A nanobody against a Bradyrhizobium DUF6894 protein

The starting design is a 112-residue nanobody that sits across a helix, a patch of strands and a loop of its target, a DUF6894 domain-containing protein from Bradyrhizobium. Every structure and binding outcome described here is predicted rather than measured.

The target sequence, possibly one domain of the protein: MKRYYFDIRDGSHFIRDNEGAELSNIESAREEATTALSEMAREWVRGRPQHRMAVEVRDDHGPILEASFSFVIKACAT

The starting nanobody: EVQLVESGGGLVQAGGSLRLSCVASGITKGSGMMAWYRQPPGNERDWVATIFRTFKSRADSVKGRFTVSRDNAKNTLYLQMNSLEPEDTATYYCWDYFRDIWGQGTLVTVSS

The two are predicted to dock like this:
Amino acid sequence: MKRYYFDIRDGSHFIRDNEGAELSNIESAREEATTALSEMAREWVRGRPQHRMAVEVRDDHGPILEASFSFVIKACAT
Amino acid sequence: EVQLVESGGGLVQAGGSLRLSCVASGITKGSGMMAWYRQPPGNERDWVATIFRTFKSRADSVKGRFTVSRDNAKNTLYLQMNSLEPEDTATYYCWDYFRDIWGQGTLVTVSS
Repeated sequence: MKRYYFDIRDGSHFIRDNEGAELSNIESAREEATTALSEMAREWVRGRPQHRMAVEVRDDHGPILEASFSFVIKACAT
Repeated sequence: EVQLVESGGGLVQAGGSLRLSCVASGITKGSGMMAWYRQPPGNERDWVATIFRTFKSRADSVKGRFTVSRDNAKNTLYLQMNSLEPEDTATYYCWDYFRDIWGQGTLVTVSS
């Protein structure tokens, strides 16, 4: 078990995880990050502007990995 | 339409406890990122706690006394408040970050 922290980036907004969660290993942290990112992406499709979002994973030694997603809708010009 | 309804506020003596609830209606699975804010009388809204999946954060002023949790099956967000102090007196609001929707608020008054 190791403590991992999951910071959220949503365009210019940053939401720091100051408590973290205890997970078995880095693979578990990666799975949590990608799952969280999937939920964020689903909510954005429902009514938010398109832009980059990310889940940045840290441990007590610093950043480990980042999962990110960008979604863009462009109108086709005539 | 998504709506948030807070409940559980009231008058309590210092040192007491209250549990606030925020029920989300019109929402489906994956309840999103939720937060508690409070607005003391005559002051601006202050952040209290945030929860998203396994991620939790609390303001330093409530750490060790307040606990945020939720039941996704009931679409309900909770704030357990222990060791209440008069400075905790405020209207408490729940907020859905992704939808940018606020509840109506529930008043908590802590008497000395």

Residues are numbered sequentially along each chain, not by an antibody scheme. The binder's CDR2 loop makes much of the contact. Its Phe52 and Phe55 lie between the target's strands and helix, Arg53 pairs with the helix's Glu32 and Glu39, and Ser57 and Arg58 meet the target loop from Arg16 to Glu19. Met33 in CDR1 rests on the target's Ile8 and Ile15. From CDR3, Tyr97 hydrogen-bonds to the target's Asp10, while Phe98 and Arg99 reach the helix around Met40 and Glu43.

Each round makes one or more substitutions in the best design so far, called the reference, and is compared with it.

What happens when D100Y puts an aromatic ring in place of an acid in CDR3? Predicted affinity is about the same, and the starting design remains the reference. The binder's Asp100 only grazes the target's Arg48, and tyrosine finds no lasting partner, so this position seems to contribute little.

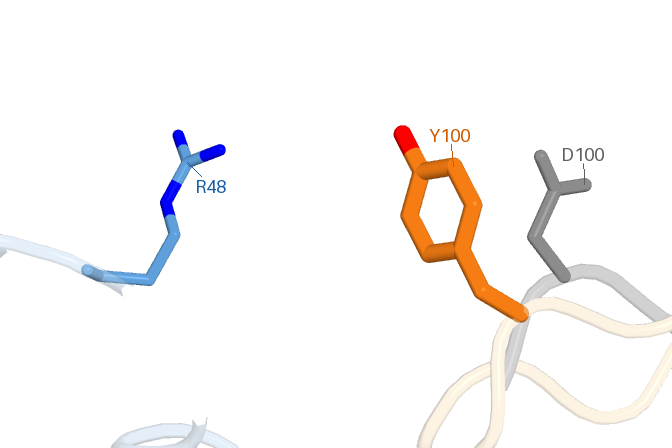
D100Y near the target's Arg48, with the old side chain in gray, the new one in orange and target residues in blue. The close-ups each come from a single predicted structure, whose polar contacts are dashed; the text counts only contacts that most of the models share.

How does the design respond to R53D, a charge reversal in CDR2? Predicted affinity is far lower, and the substitution is dropped. The binder's Arg53 lies along the target's Thr35, Ala36 and Glu39 and forms salt bridges with Glu32 and Glu39. With aspartate, no reliable binding arrangement emerges. A short acid would plausibly be repelled by those glutamates.

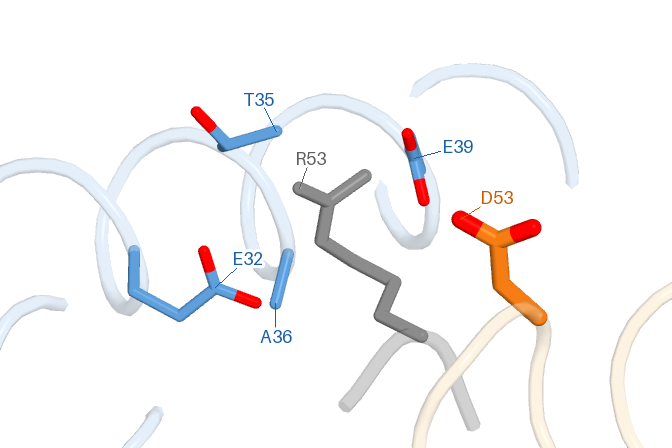
R53D with the target's Glu32, Thr35, Ala36 and Glu39.

What about R58K, which exchanges one positive residue for another farther along CDR2? Predicted affinity hardly moves, so arginine stays. Lysine retains the backbone hydrogen bond to the target's Asn18 and the salt bridge with Glu19, and also rests against Glu19. The two bases appear interchangeable here.

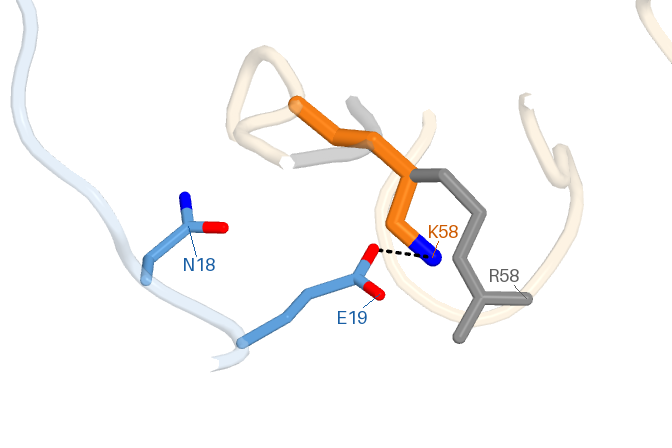
R58K beside the target's Asn18 and Glu19.

How does R53I, a branched hydrophobic replacement in CDR2, compare? It is expected to reduce affinity sharply and is discarded. The complex cannot be modelled with confidence, so there are no new contacts to read. Isoleucine brings no negative charge, which suggests that losing arginine's reach and pairing with the target's Glu32 and Glu39 is costly even without repulsion.

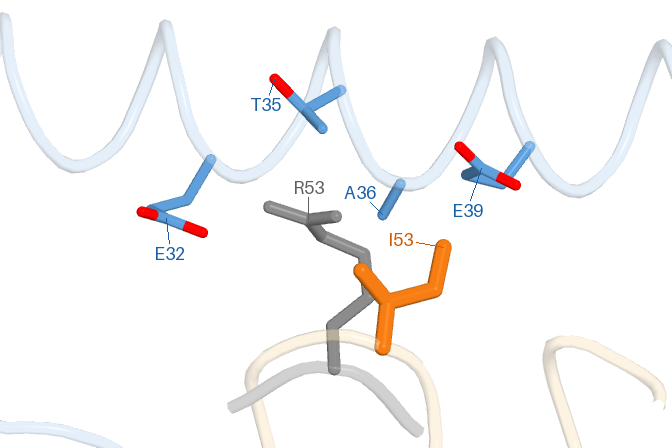
R53I with the target's Glu32, Thr35, Ala36 and Glu39.

What follows from F55M, which trades a CDR2 ring for a flexible chain? Predicted affinity is higher, and this design becomes the reference. The binder's Phe55 lies against the target's Phe6, Ile8, Glu32 and Ala36, whereas methionine settles against Asp17. A flexible side chain may fit more easily here, but the contacts alone do not explain the gain.

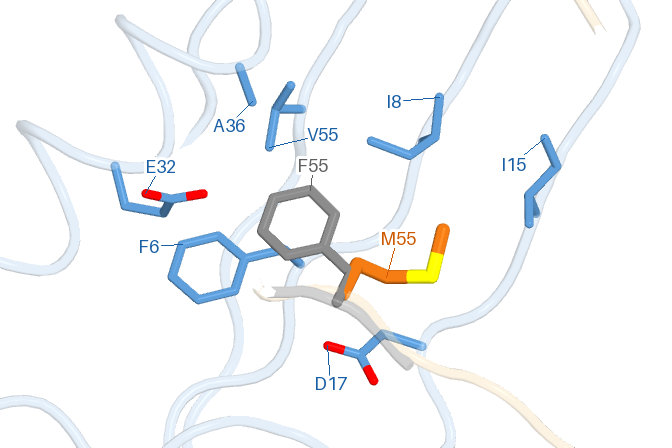
F55M among target residues including Phe6, Ile8, Asp17, Glu32 and Ala36.

What does G30M do by adding a side chain in CDR1? It leaves predicted affinity essentially unchanged and is not kept. The binder's Gly30 just brushes the target's Arg42, and methionine makes no consistent contact. Elsewhere the binder's Thr54 comes to rest on the target's Ala21, with no evident benefit.

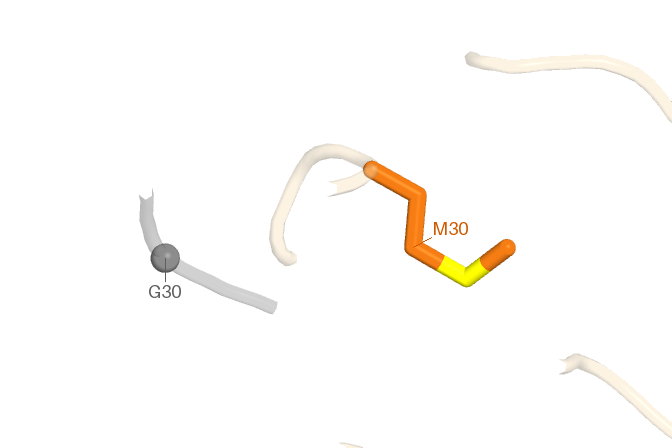
G30M, with the old binder laid onto the new pose and no target residue near enough to draw.

How does F52Y, which adds a hydroxyl to a CDR2 ring, fare? Predicted affinity is similar, and phenylalanine stays. In the reference, the binder's Phe52 touches the target's Ile8, Ala36, Glu39 and Met40. Tyrosine keeps all but Glu39 and hydrogen-bonds to the backbone of Ala36 and Met40. Those bonds may merely repay the cost of taking a hydroxyl out of water.

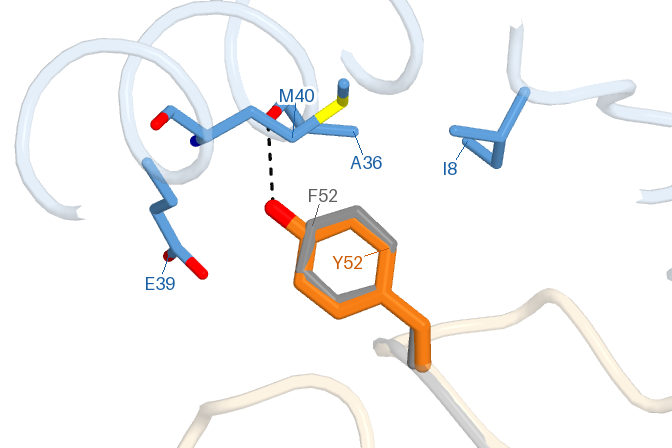
F52Y with the target's Ile8, Ala36, Glu39 and Met40.

What comes of combining S31V in CDR1 with R53K in CDR2? The pair is expected to hurt, and neither is kept. Valine, like the serine before it, only skims the target's Glu39. Lysine lies against the target's Glu32, Thr35 and Ala36 without forming arginine's salt bridges, although the binder's Thr54 gains a backbone hydrogen bond to Glu32. The shorter lysine, lacking arginine's broad charged tip, is the likelier cause, but the two substitutions are not tested apart.

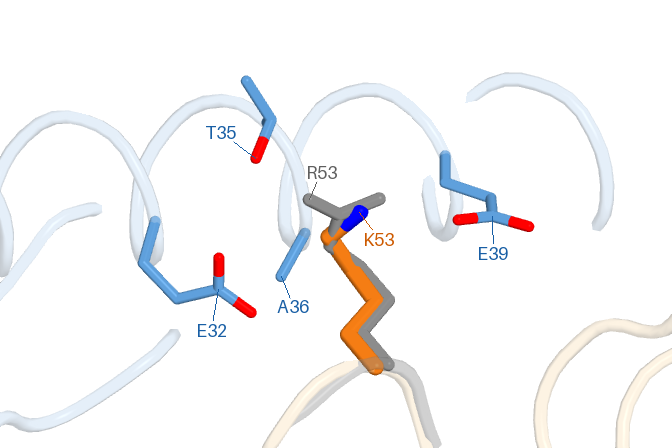
R53K with the target's Glu32, Thr35, Ala36 and Glu39.

And if the arginine-to-lysine exchange is made in CDR3, as R99K? Predicted affinity holds level, and the reference stands. Either side chain forms a salt bridge with the target's Glu43, so this pairing seems not to need arginine's particular shape.

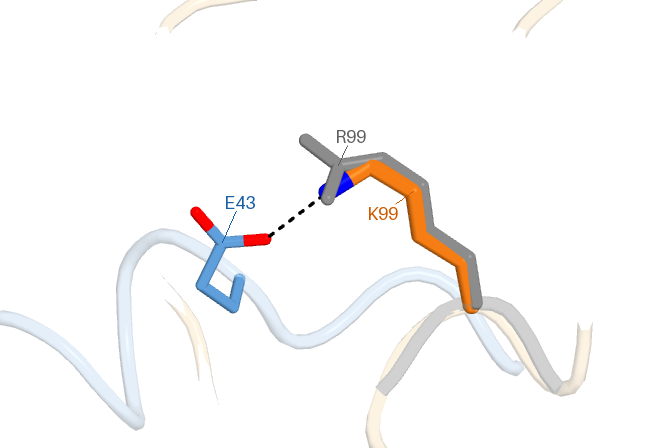
R99K beside the target's Glu43.

What is the effect of S31T in CDR1 together with T54V in CDR2? They are expected to enhance affinity, and both join Met55 in the new reference. The binder's Thr31 remains at the fringe of the target's Glu39. At binder position 54, threonine's hydrogen bond to the target's Glu32 gives way to valine nestling against Phe6, Ala21 and Glu32. Valine is much the same shape with a methyl for the hydroxyl, which may suit this largely nonpolar spot, though neither substitution can be credited alone.

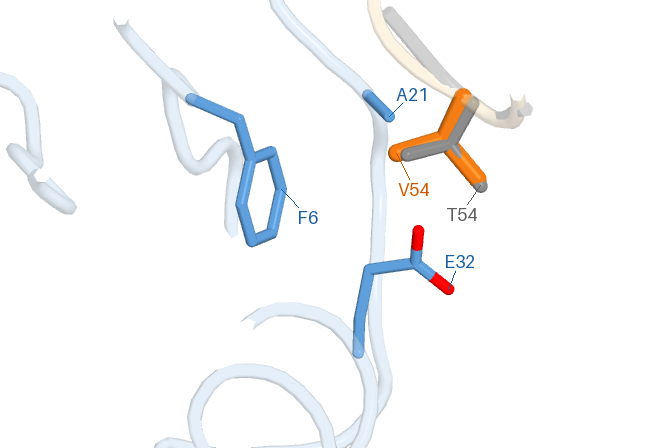
T54V with the target's Phe6, Ala21 and Glu32.

What happens with F52L, which keeps this CDR2 position hydrophobic but removes its ring? Predicted affinity is lower, so Phe52 is retained. Leucine still reaches the target's Ile8 and Met40, but not Ala36 or Glu39. The binder's Met33 also loses the target's Ile8, while its Phe98 picks up the target's Met53. Leucine probably underfills the space between strand and helix.

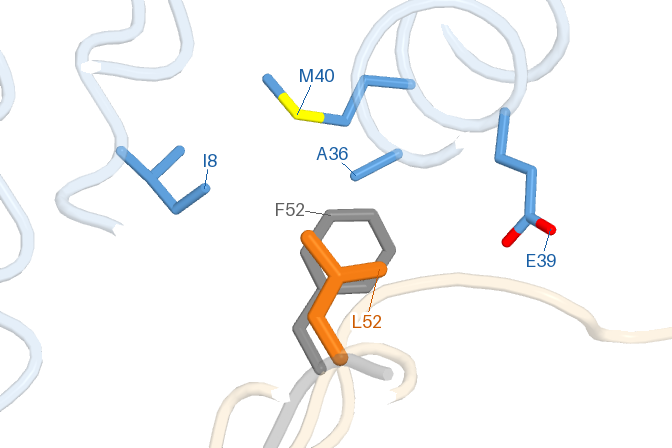
F52L with the target's Ile8, Ala36, Glu39 and Met40.

How much changes when R99Q removes a charge from CDR3? Predicted affinity is comparable, and the substitution is set aside. Glutamine replaces the salt bridge to the target's Glu43 with a hydrogen bond. Taken with the lysine result, this suggests that a long polar side chain serves here, charged or not.

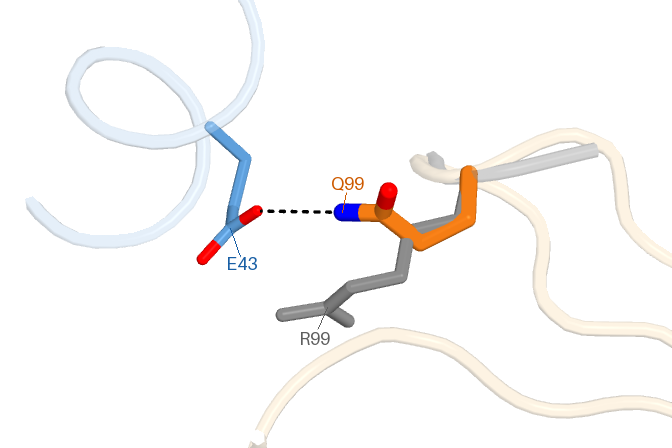
R99Q beside the target's Glu43.

Where does R53Y, with its large polar ring in CDR2, leave the design? Predicted affinity is much lower, and arginine stays. Tyrosine covers the target's Thr35, Ala36 and Glu39 just as arginine does, yet the salt bridges with Glu32 and Glu39 are gone. Covering the helix is apparently not enough without the charge pairing.

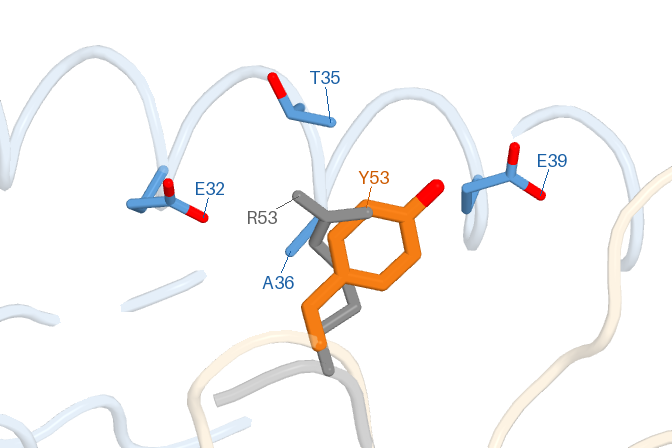
R53Y with the target's Glu32, Thr35, Ala36 and Glu39.

What about the same exchange farther along CDR2, R58Y? It is expected to help, and Tyr58 enters the reference. Tyrosine gives up the salt bridge with the target's Glu19 but still lies against that residue and keeps the backbone hydrogen bond to Asn18. The binder's Lys56 gains a backbone-to-backbone hydrogen bond with Asn18, and its framework Lys63 moves against Asn18 too. Meanwhile the binder's Ser57 lets go of Asn18, and its Tyr97 of Ile15. The ring may seat CDR2 more snugly along the target loop than arginine or lysine does.

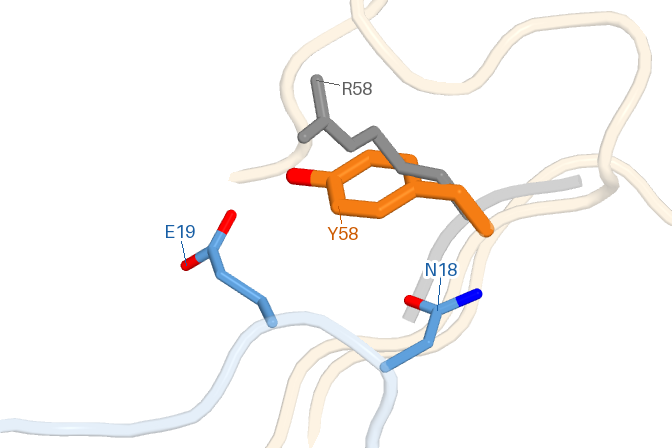
R58Y beside the target's Asn18 and Glu19.

How do the neighbouring CDR2 substitutions K56R and S57L perform together? They are expected to hurt badly, and both are dropped. The binder's Lys56 has its backbone bond to the target's Asn18 and a salt bridge with Glu19, while arginine only grazes Asp17 and Glu19. Leucine trades serine's hydrogen bond to the backbone of the target's Arg16 for contact with Ile8, Ile15 and Asp17. Despite some gains elsewhere, the binder's Met33, Phe52 and Val54 lose the target's Ile15, Ile8 and Phe6, respectively. Leucine may wedge the surfaces out of position, though arginine could share the blame.

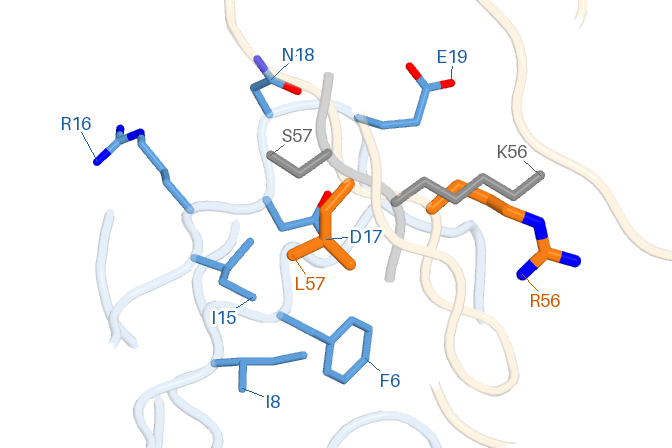
K56R and S57L with the target's Phe6, Ile8 and Ile15 through Glu19.

What does F52Y do now that the surrounding CDR2 has changed? Predicted affinity is again about the same, and Phe52 remains. Tyrosine sits against the target's Ile8, Ala36 and Met40 and hydrogen-bonds to the backbone of Ala36. Since both rings serve and leucine does less well, aromatic bulk seems to be what matters.

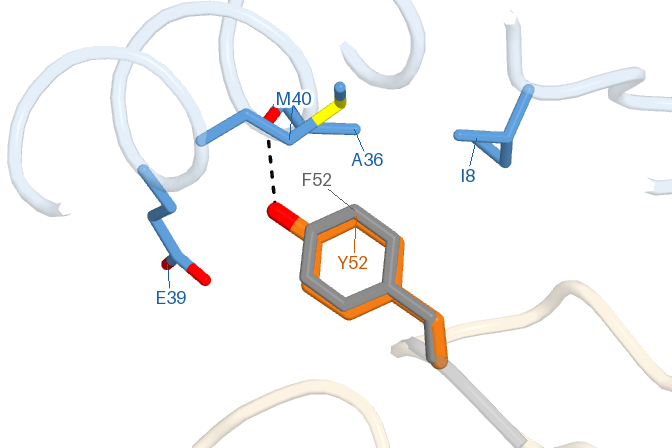
F52Y in the updated binder, with the target's Ile8, Ala36, Glu39 and Met40.

What results from S57I alone in CDR2? Predicted affinity is lower, so serine stays. Isoleucine contacts the target's Asp17 and Glu19 but lacks the hydrogen bond to the backbone of Arg16. The binder's Lys56 loses its backbone bond to Asn18 and its close fit against Glu19, which now pairs with the binder's Lys63. The binder's Met55 shifts from the target's Phe6 to Ile8. As with leucine, hydrophobic bulk here seems to unsettle the neighbours.

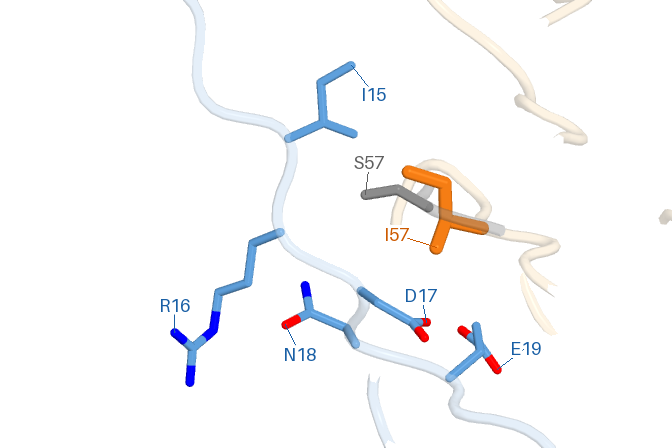
S57I with the target's Ile15 through Glu19.

What happens when T31D in CDR1 is paired with F52L in CDR2? The combination is expected to reduce affinity and is not adopted. The binder's Thr31 lightly touches the target's Glu39 and Glu43, whereas aspartate places a negative charge near Glu43. Leucine again loses the target's Ala36 and Glu39, and the binder's Lys56 loses its backbone bond to Asn18. F52L is unfavorable by itself, so any added cost of the aspartate is uncertain.

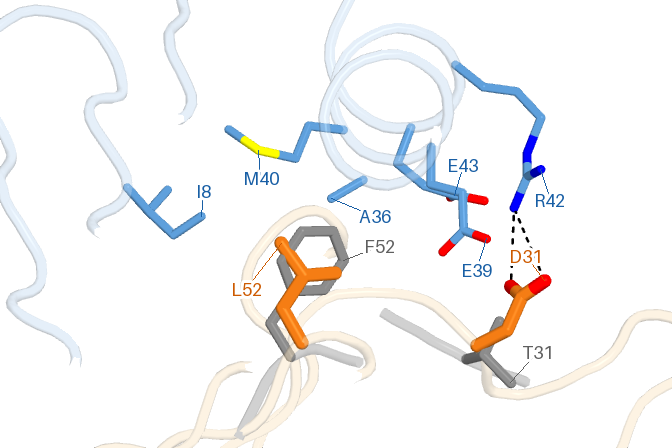
F52L and T31D with the target's Ile8, Ala36, Glu39, Met40, Arg42 and Glu43.

The best design overall carries S31T, T54V, F55M and R58Y. Its predicted affinity is far higher than that of the starting design, and its interface is modelled with confidence.

The final sequence: EVQLVESGGGLVQAGGSLRLSCVASGITKGTGMMAWYRQPPGNERDWVATIFRVMKSYADSVKGRFTVSRDNAKNTLYLQMNSLEPEDTATYYCWDYFRDIWGQGTLVTVSS

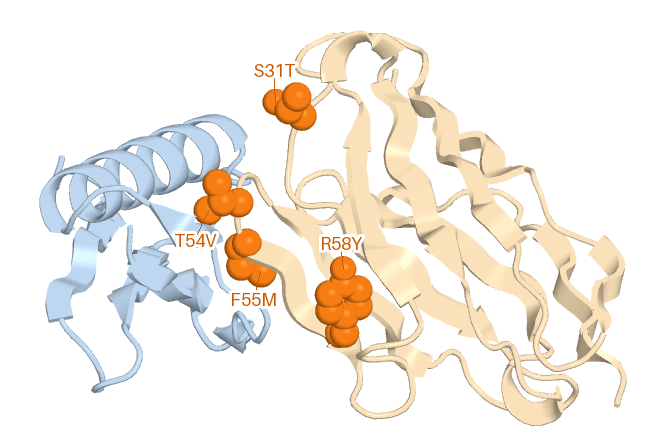
The final complex, with the target in pale blue, the binder in pale orange and side chains that differ from the start as orange spheres.

The predictions favor a binder whose CDR2 carries the interface. They favor arginine at binder position 53, bridging the target's Glu32 and Glu39, and an aromatic ring at 52, between the target's Ile8 and its helix. Beside these, the preferred design has Val54 against the target's Phe6 and Ala21, and flexible Met55, which ends up against Phe6, Ile15 and Asp17. Along the target loop, the predictions favor backbone hydrogen bonds to Arg16 and Asn18, with the binder presenting Lys56, a small polar Ser57 and an aromatic Tyr58.

The binder's Met33, Tyr97 and Phe98 also make contact, but are never varied. Position 99 accepts arginine, lysine or glutamine opposite the target's Glu43, and the substitutions tried at 30 and 100 make little predicted difference. The predictions argue against replacing the binder's Arg53, shrinking Phe52 to leucine or putting a bulky hydrophobic side chain at 57.